Student: What is the starting design, and how does it sit on its target?

The target is ClpS, the ATP-dependent Clp protease adaptor, from a Bacteroidota bacterium: MNADYINNPKMDEASSKRGGLNKFLILHNDDFHTFDYVVDALVEVCNHDSAQAEQCAYIAHYKGKCDIKKGRFDKLNVMKQELLEKELIVTIE

The starting minibinder is: QPLEFEPVVVEPDDSLETLRAKAAEIIELLAPYLSPEILEKLRAFAASTADDERKLARFVNVYNAILQMLAEDPDEDIDEAVESWIEYYLRQ

Co-folded model of the target and the binder:
């Protein structure tokens, strides 16, 4: 059975392969910032294109949170600190 | 067969007129599934963006995200999803 990523292939959640354990940078809803502010922050900090940033901002608003980046902790933590400086609510999980 | 909500793709070089047509297509795709009150809000919202290419492209992109979300959870309340986006976009 090739069960890789069939049901929930949360990247590297079970184990790391080559040198890195993938984490998720999570944007949480806030009742403070405008849609445009959040979109611009995601483009600037996470290198999203406009469509991806718009989708993530909306999903975080409507569903409460959105995975905005996958990667190694040290790279995600740089993005997290930049987003925190912009007063967005972000976690790494 | 195909989803009742078909995605609408924004191309980098879409003209203002093309984007208006895409927004109108989205409204017609959603119309049978929206309450009359939400549909009226959506039409007014789309009209408020009609002269701005960036706003029209965004209109299309966010509604594609809504369509994808509904495909993953068909029990999601489409009226609430659409109203939530309109309110979020209009938050200043």
């Amino acid at each position: 059975m090739n069960a890789d990523y069939i049901n929930n292939p949360k990247m590297d959640e079970a184990s790391s392969k080559r040198g890195g354990l993938n984490k998720f940078l999570i944007l949480h809803n806030d009742d403070f910032h405008t849609f445009d502010y959040v979109v611009d922050a995601l483009v600037e900090v996470c290198n999203h294109d406009s469509a991806q940033a718009e989708q993530c901002a909306y999903i975080a608003h409507y569903k409460g949170k959105c995975d905005i980046k996958k990667g190694r902790f040290d790279k995600l933590n740089v993005m997290k600190q930049e987003l925190l400086e912009k007063e967005l609510i972000v976690t790494i999980e | 067969q195909p989803l009742e909500f078909e995605p609408v793709v924004v191309e980098p070089d879409d003209s203002l007129e093309t984007l208006r047509a895409k927004a109108a297509e989205i409204i017609e795709l959603l119309a049978p599934y929206l309450s009359p009150e939400i549909l009226e809000k959506l039409r007014a919202f789309a009209a408020s963006t009609a002269d701005d290419e960036r706003k029209l492209a965004r209109f299309v992109n966010v509604y594609n995200a809504i369509l994808q979300m509904l495909a993953e959870d068909p029990d999601e309340d489409i009226d609430e999803a659409v109203e939530s986006w309109i309110e979020y976009y209009l938050r200043q």

Tutor: Every structure and outcome here is computed, not measured. The binder lays helices 3 and 4 across the target's aromatic F35, Y58, H61 and Y62. Around that patch, binder R58 forms salt bridges with target D36 and E54, and binder E76 with target K63. Each mutant is compared with the parent sequence, the best design so far.

Student: Besides its salt bridges, binder R58 in helix 3 rests against target F35 and E54. What does R58H do?

Tutor: It is disfavored by the calculation, and no reliable pose emerges. Histidine is shorter and mostly uncharged, so it probably cannot bridge both acids.

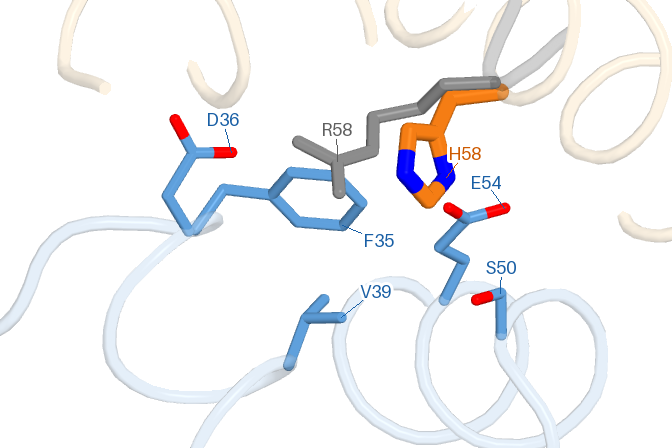
R58H, overlaid on the parent's pose near target F35, D36 and E54, with the old side chain gray, the new one orange and target residues blue. Only one of the repeated predictions is pictured each time, with dashes for its possible hydrogen bonds; a bond that most other predictions lack is treated as absent in the text.

Student: What about R58M/Q92R? The binder's terminal Q92 only grazes target T34.

Tutor: That mutant is inferior by the score, with its placement uncertain. Methionine offers the acids no polar partner, a plausible cost, though Q92R may contribute.

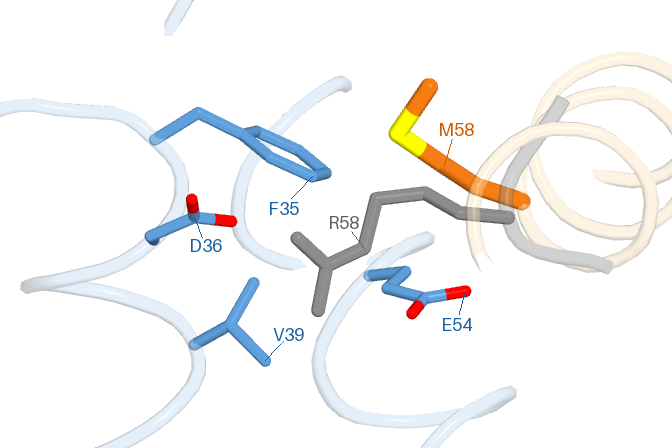
R58M beside target F35, D36 and E54.

Student: Binder E76, in a loop, packs against and hydrogen-bonds to target Y62 while pairing with K63. How does E76D fare?

Tutor: The score is essentially unchanged, so the parent sequence stays. The shorter acid loses Y62 but keeps the K63 salt bridge, and binder D73 adds another, perhaps compensating.

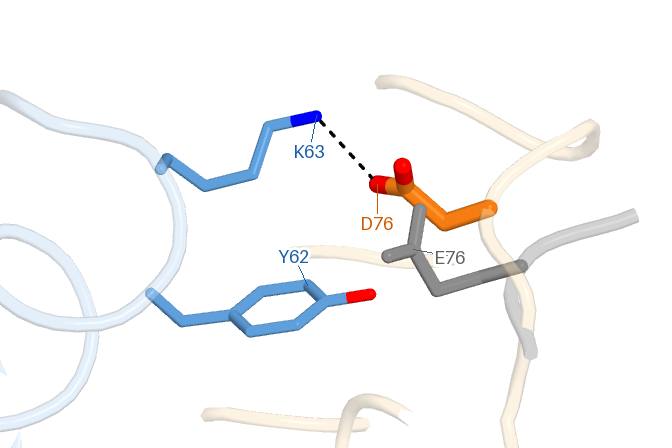
E76D with target Y62 and K63.

Student: Binder M69, in helix 3, lies against target Y58, Y62 and K63. And M69L?

Tutor: The calculation favors it, and it becomes the parent sequence. Leucine keeps those partners, and binder A65 now touches target Y58. A less flexible hydrophobic side chain may settle the helix more snugly.

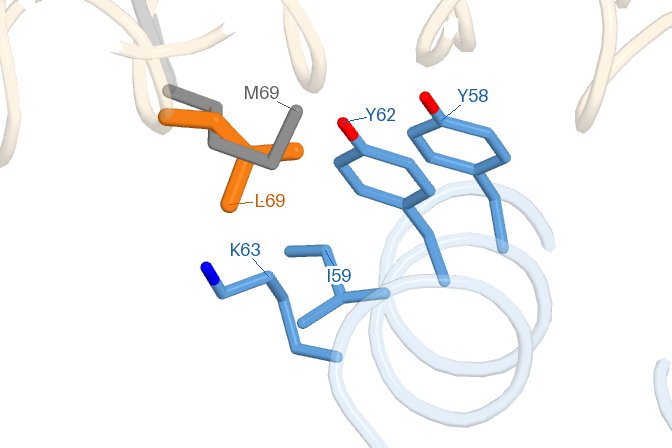
M69L among target Y58, I59, Y62 and K63.

Student: R58Q/E87D alters the bridging arginine and, in helix 4, a glutamate that hydrogen-bonds to target H61. What happens?

Tutor: It is superior by the score, and both edits carry forward. Q58 still packs against target F35 and E54 and hydrogen-bonds to D36, while D87 has no lasting contact. A long, neutral hydrogen-bond donor evidently can serve at 58, but neither edit can be credited alone.

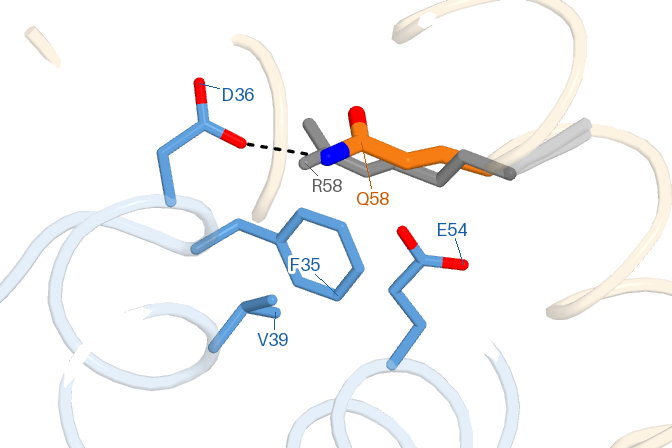
R58Q near target F35, D36 and E54.

Student: Next is E76G/A81V. Binder E76 holds target Y62 and K63; A81, in helix 4, sits against Y62 with a backbone hydrogen bond to target Y58.

Tutor: The calculation strongly disfavors it. G76 loses the target, V81 keeps alanine's contacts, and binder A65 leaves Y58. Glycine may loosen the loop, or branched valine may crowd the tyrosines.

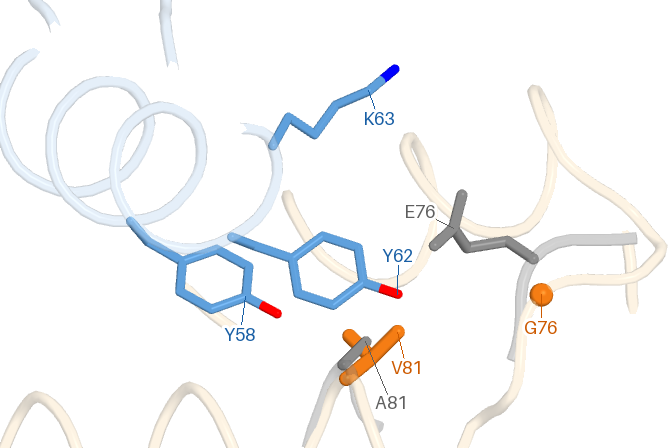
A81V and E76G with target Y58, Y62 and K63.

Student: What of Q58I/A65N/R91K? Binder Q58 bonds to target D36, and A65 in helix 3 nestles against Q55, Y58 and I59. R91, ending helix 4, touches target D31 and hydrogen-bonds to the backbone of D30 and H33.

Tutor: It is far inferior by the score and has no dependable pose. Isoleucine cannot bond to D36, and asparagine may be too large or polar for alanine's niche, but the causes are inseparable.

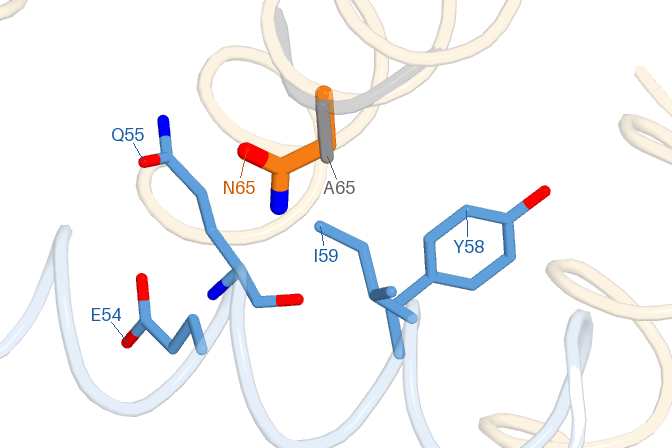
A65N overlaid on the parent's pose, by target Q55, Y58 and I59.

Student: Binder V62, in helix 3, touches target F35 and Y58. How about V62L?

Tutor: This one is disfavored by the calculation. Leucine retains only Y58, binder N61 loses a backbone hydrogen bond to target Q55, and A65 loses I59. The extra bulk probably nudges the helix out of place.

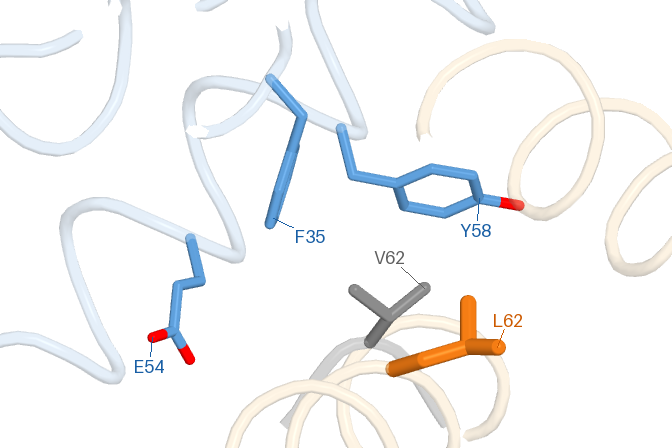
V62L with target F35, E54 and Y58.

Student: Binder R54, in helix 3, forms salt bridges with target D36 and D40, close to Q58's bond to D36. What does R54Y/Q58H give?

Tutor: A mutant far inferior by the score, which cannot be placed with confidence. Rings replace two flexible polar side chains, likely leaving this acidic patch poorly matched.

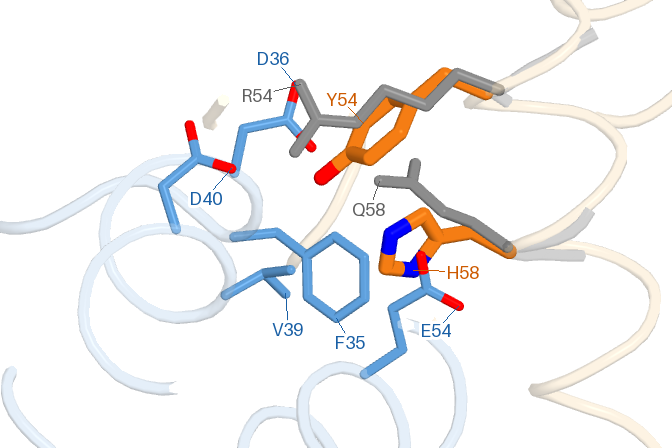
Q58H and R54Y overlaid on the parent's pose, near target F35, D36, D40 and E54.

Student: And Y89E/R91Q? Binder Y89, in helix 4, leans on target F35, while R91 reaches the backbone of D30 and H33.

Tutor: It is heavily disfavored by the calculation, with no trustworthy pose. Trading a ring beside F35 for an acid, while removing a positive charge, may suit this aromatic and acidic region badly.

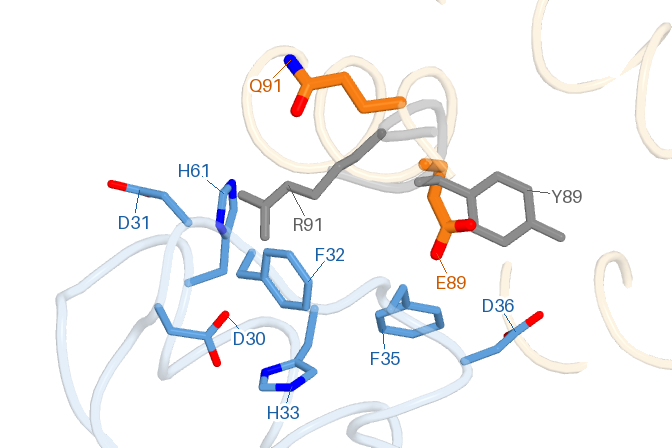
R91Q and Y89E overlaid on the parent's pose, near target D30, D31, H33 and F35.

Student: Consider N61F/A65M/E76H/S84K. Binder N61, in helix 3, touches target A51 and bonds to E54 and Q55. A65 and E76 sit as before, and S84 in helix 4 bonds to target H61 and touches Y62.

Tutor: By the score it is far inferior, and its pose is unresolved. Larger side chains at 61 and 65 could prop helix 3 away, though any of the edits might be responsible.

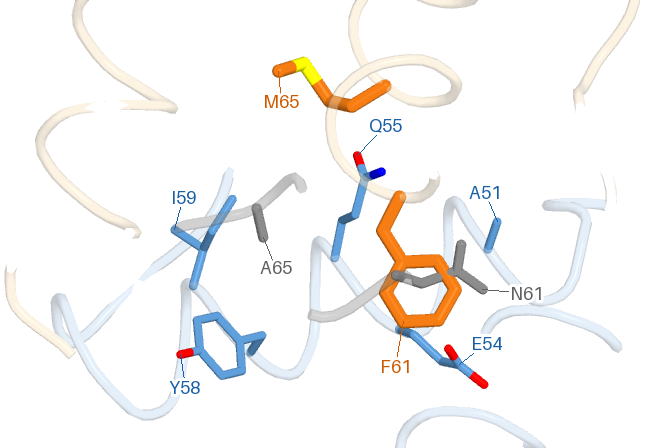
N61F and A65M with target A51, E54, Q55, Y58 and I59.

Student: R54N/A81I/R91D changes the binder's arginines near target D36 and D31, plus the alanine against Y62. The result?

Tutor: The calculation disfavors it sharply and finds no convincing pose. D91 would bring negative charge toward the target's aspartates, N54 cannot form salt bridges, and I81 may be too bulky. All remain guesses.

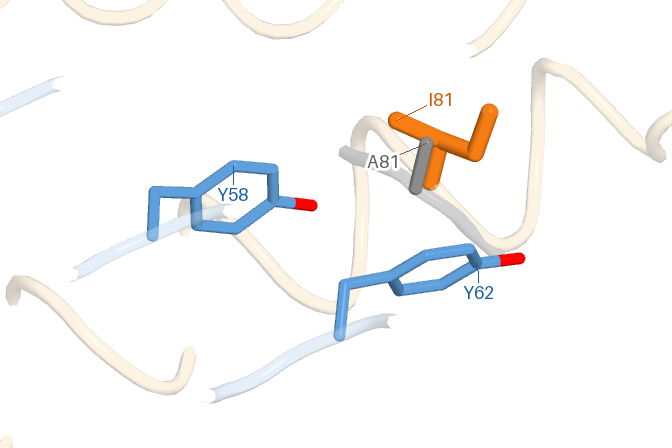
A81I beside target Y58 and Y62.

Student: In D13G/E80D, binder loop residue D13 has no steady contact, and E80 in helix 4 just brushes target Y62. How does it do?

Tutor: It is favored by the calculation and becomes the parent sequence. D80 packs against Y62, and binder A81 gains a backbone hydrogen bond to that tyrosine. The shorter acid may let helix 4 sit closer, though G13, still off the interface, could act indirectly.

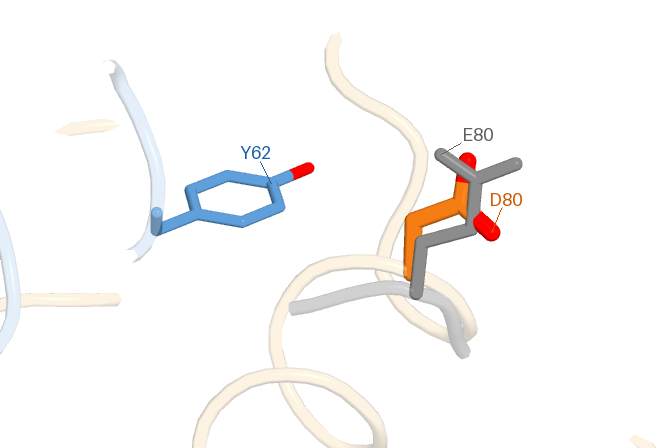
E80D next to target Y62.

Student: What about A23Q/E76L/E83Q? Binder A23 in helix 1 and E83 in helix 4 make no stable contact; E76 still engages target Y62 and K63.

Tutor: The mutant is superior by the score, so all three edits stay. L76 packs against Y62 without the salt bridge, and neither glutamine engages the target. Binder L69 gains target I59 and D80 hydrogen-bonds to Y62, while A65 loses Y58 and A81 its bond to Y62. Nonpolar packing may substitute for the charge pair, although E76L is not isolated.

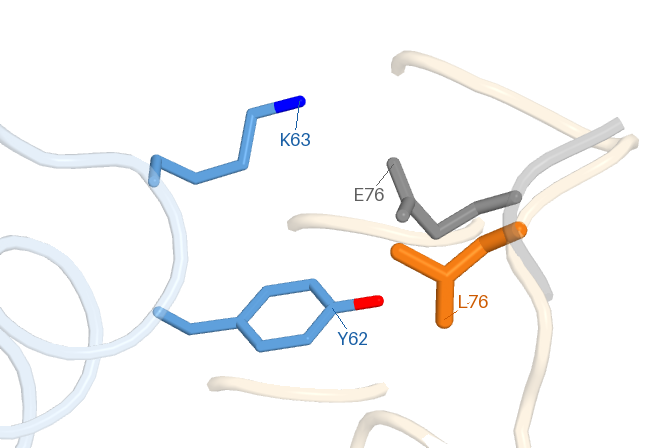
E76L with target Y62 and K63.

Student: Then Q58R/S84H, where binder Q58 hydrogen-bonds to target D36, and S84 to H61 while touching Y62?

Tutor: That is strongly disfavored by the calculation. R58 regains its salt bridges to target D36 and E54, but H84 touches only Y62. Binder R54 loses its bridge to D36, and V62 loses F35. Those losses may outweigh the restored bridges in this setting.

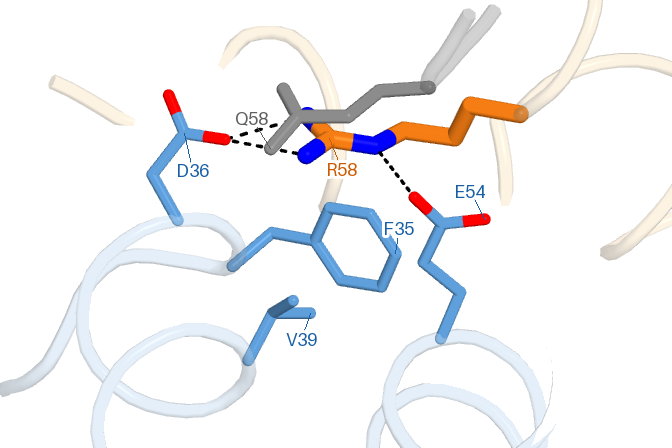
Q58R by target F35, D36 and E54.

Student: Q58R/Y63M/S84H/R91S combines that pair with edits at binder Y63 in helix 3, which has no steady contact, and R91, which bonds to the target's backbone. What now?

Tutor: It is superior by the score and becomes the parent sequence. R58 bridges both acids, H84 packs against target H61 and Y62, and M63 and S91 make no lasting contact. Binder W85 gains F35, A65 regains Y58, and A81 bonds to Y62 again. Meanwhile R54 loses its D40 bridge, V62 loses F35, and L69 loses Y62. Y63M, R91S or both reverse the previous outcome, perhaps by letting the helices reseat, though the contacts leave the mechanism unclear.

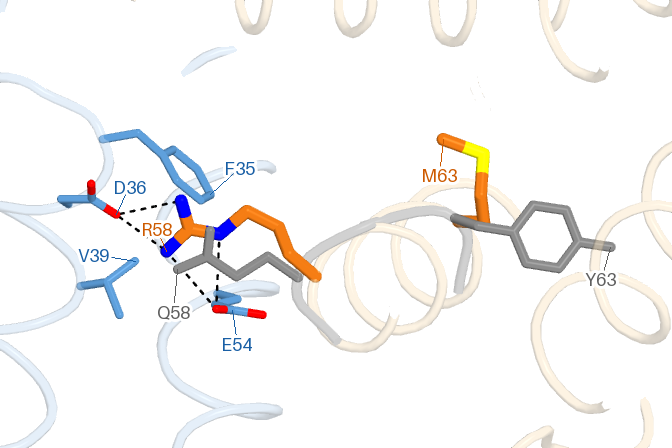
Q58R and Y63M, with target F35, D36 and E54.

Student: And E72Q/L90N? Neither binder E72 in helix 3 nor L90 in helix 4 holds the target.

Tutor: The calculation rates it about level, so the parent sequence stands. Both new residues also stay off the interface, which probably explains it.

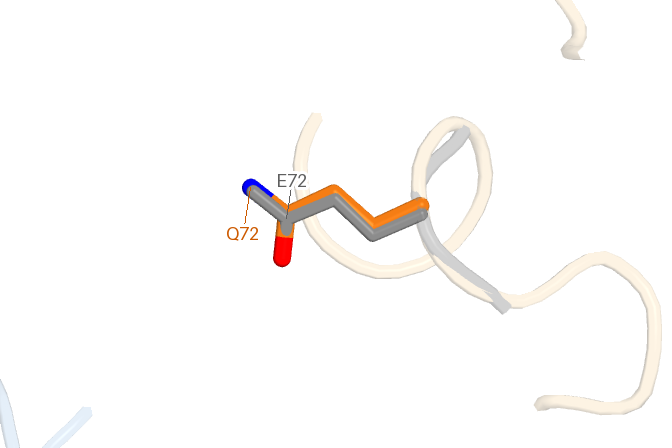
E72Q, with no target residue close enough to draw.

Student: Which design comes out best overall?

Tutor: The one from Q58R/Y63M/S84H/R91S: QPLEFEPVVVEPGDSLETLRAKQAEIIELLAPYLSPEILEKLRAFAASTADDERKLARFVNVMNAILQLLAEDPDLDIDDAVQHWIDYYLSQ

It is far superior to the start by the score, with a confidently predicted interface. It carries D13G/A23Q/Y63M/M69L/E76L/E80D/E83Q/S84H/E87D/R91S, and position 58 is arginine again.

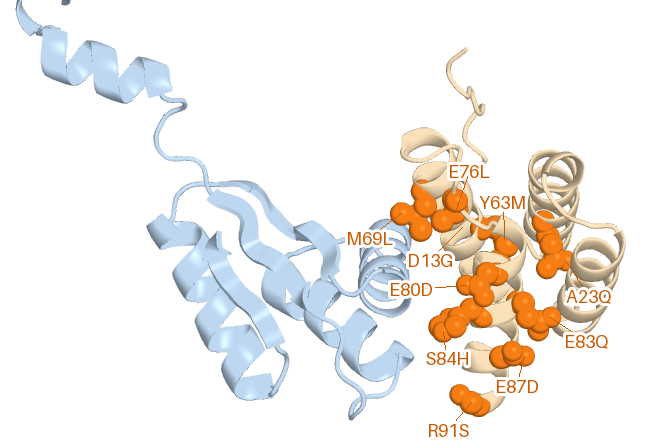
The final complex, target pale blue and binder pale orange, with side chains that differ from the start as orange spheres.

Student: So what does this target want from a binder?

Tutor: The predictions favor close hydrophobic packing on its aromatic patch, edged with polar partners. In binder helix 3, that means compact V62 and A65, with I66, against target Y58, and leucine at 69 against I59 and K63. Position 58 suits a long hydrogen-bond donor facing target D36, arginine or glutamine depending on context, while N61 bonds to E54.

In helix 4, they favor small A81 and hydrogen-bonding D80 beside target Y62, with W85 and Y88 covering F35. H84 fits against target H61 and Y62, but is favored only in the mutant that also has M63 and S91. The binder's salt bridge from 76 and backbone contacts from 91 appear dispensable.

The predictions argue against histidine at binder 58 and leucine at 62. More tentatively, since these edits come in groups, avoid purely hydrophobic residues at 58, bulk at 61, 65 or 81, glycine at 76, losing R54, and acids at 89 or 91.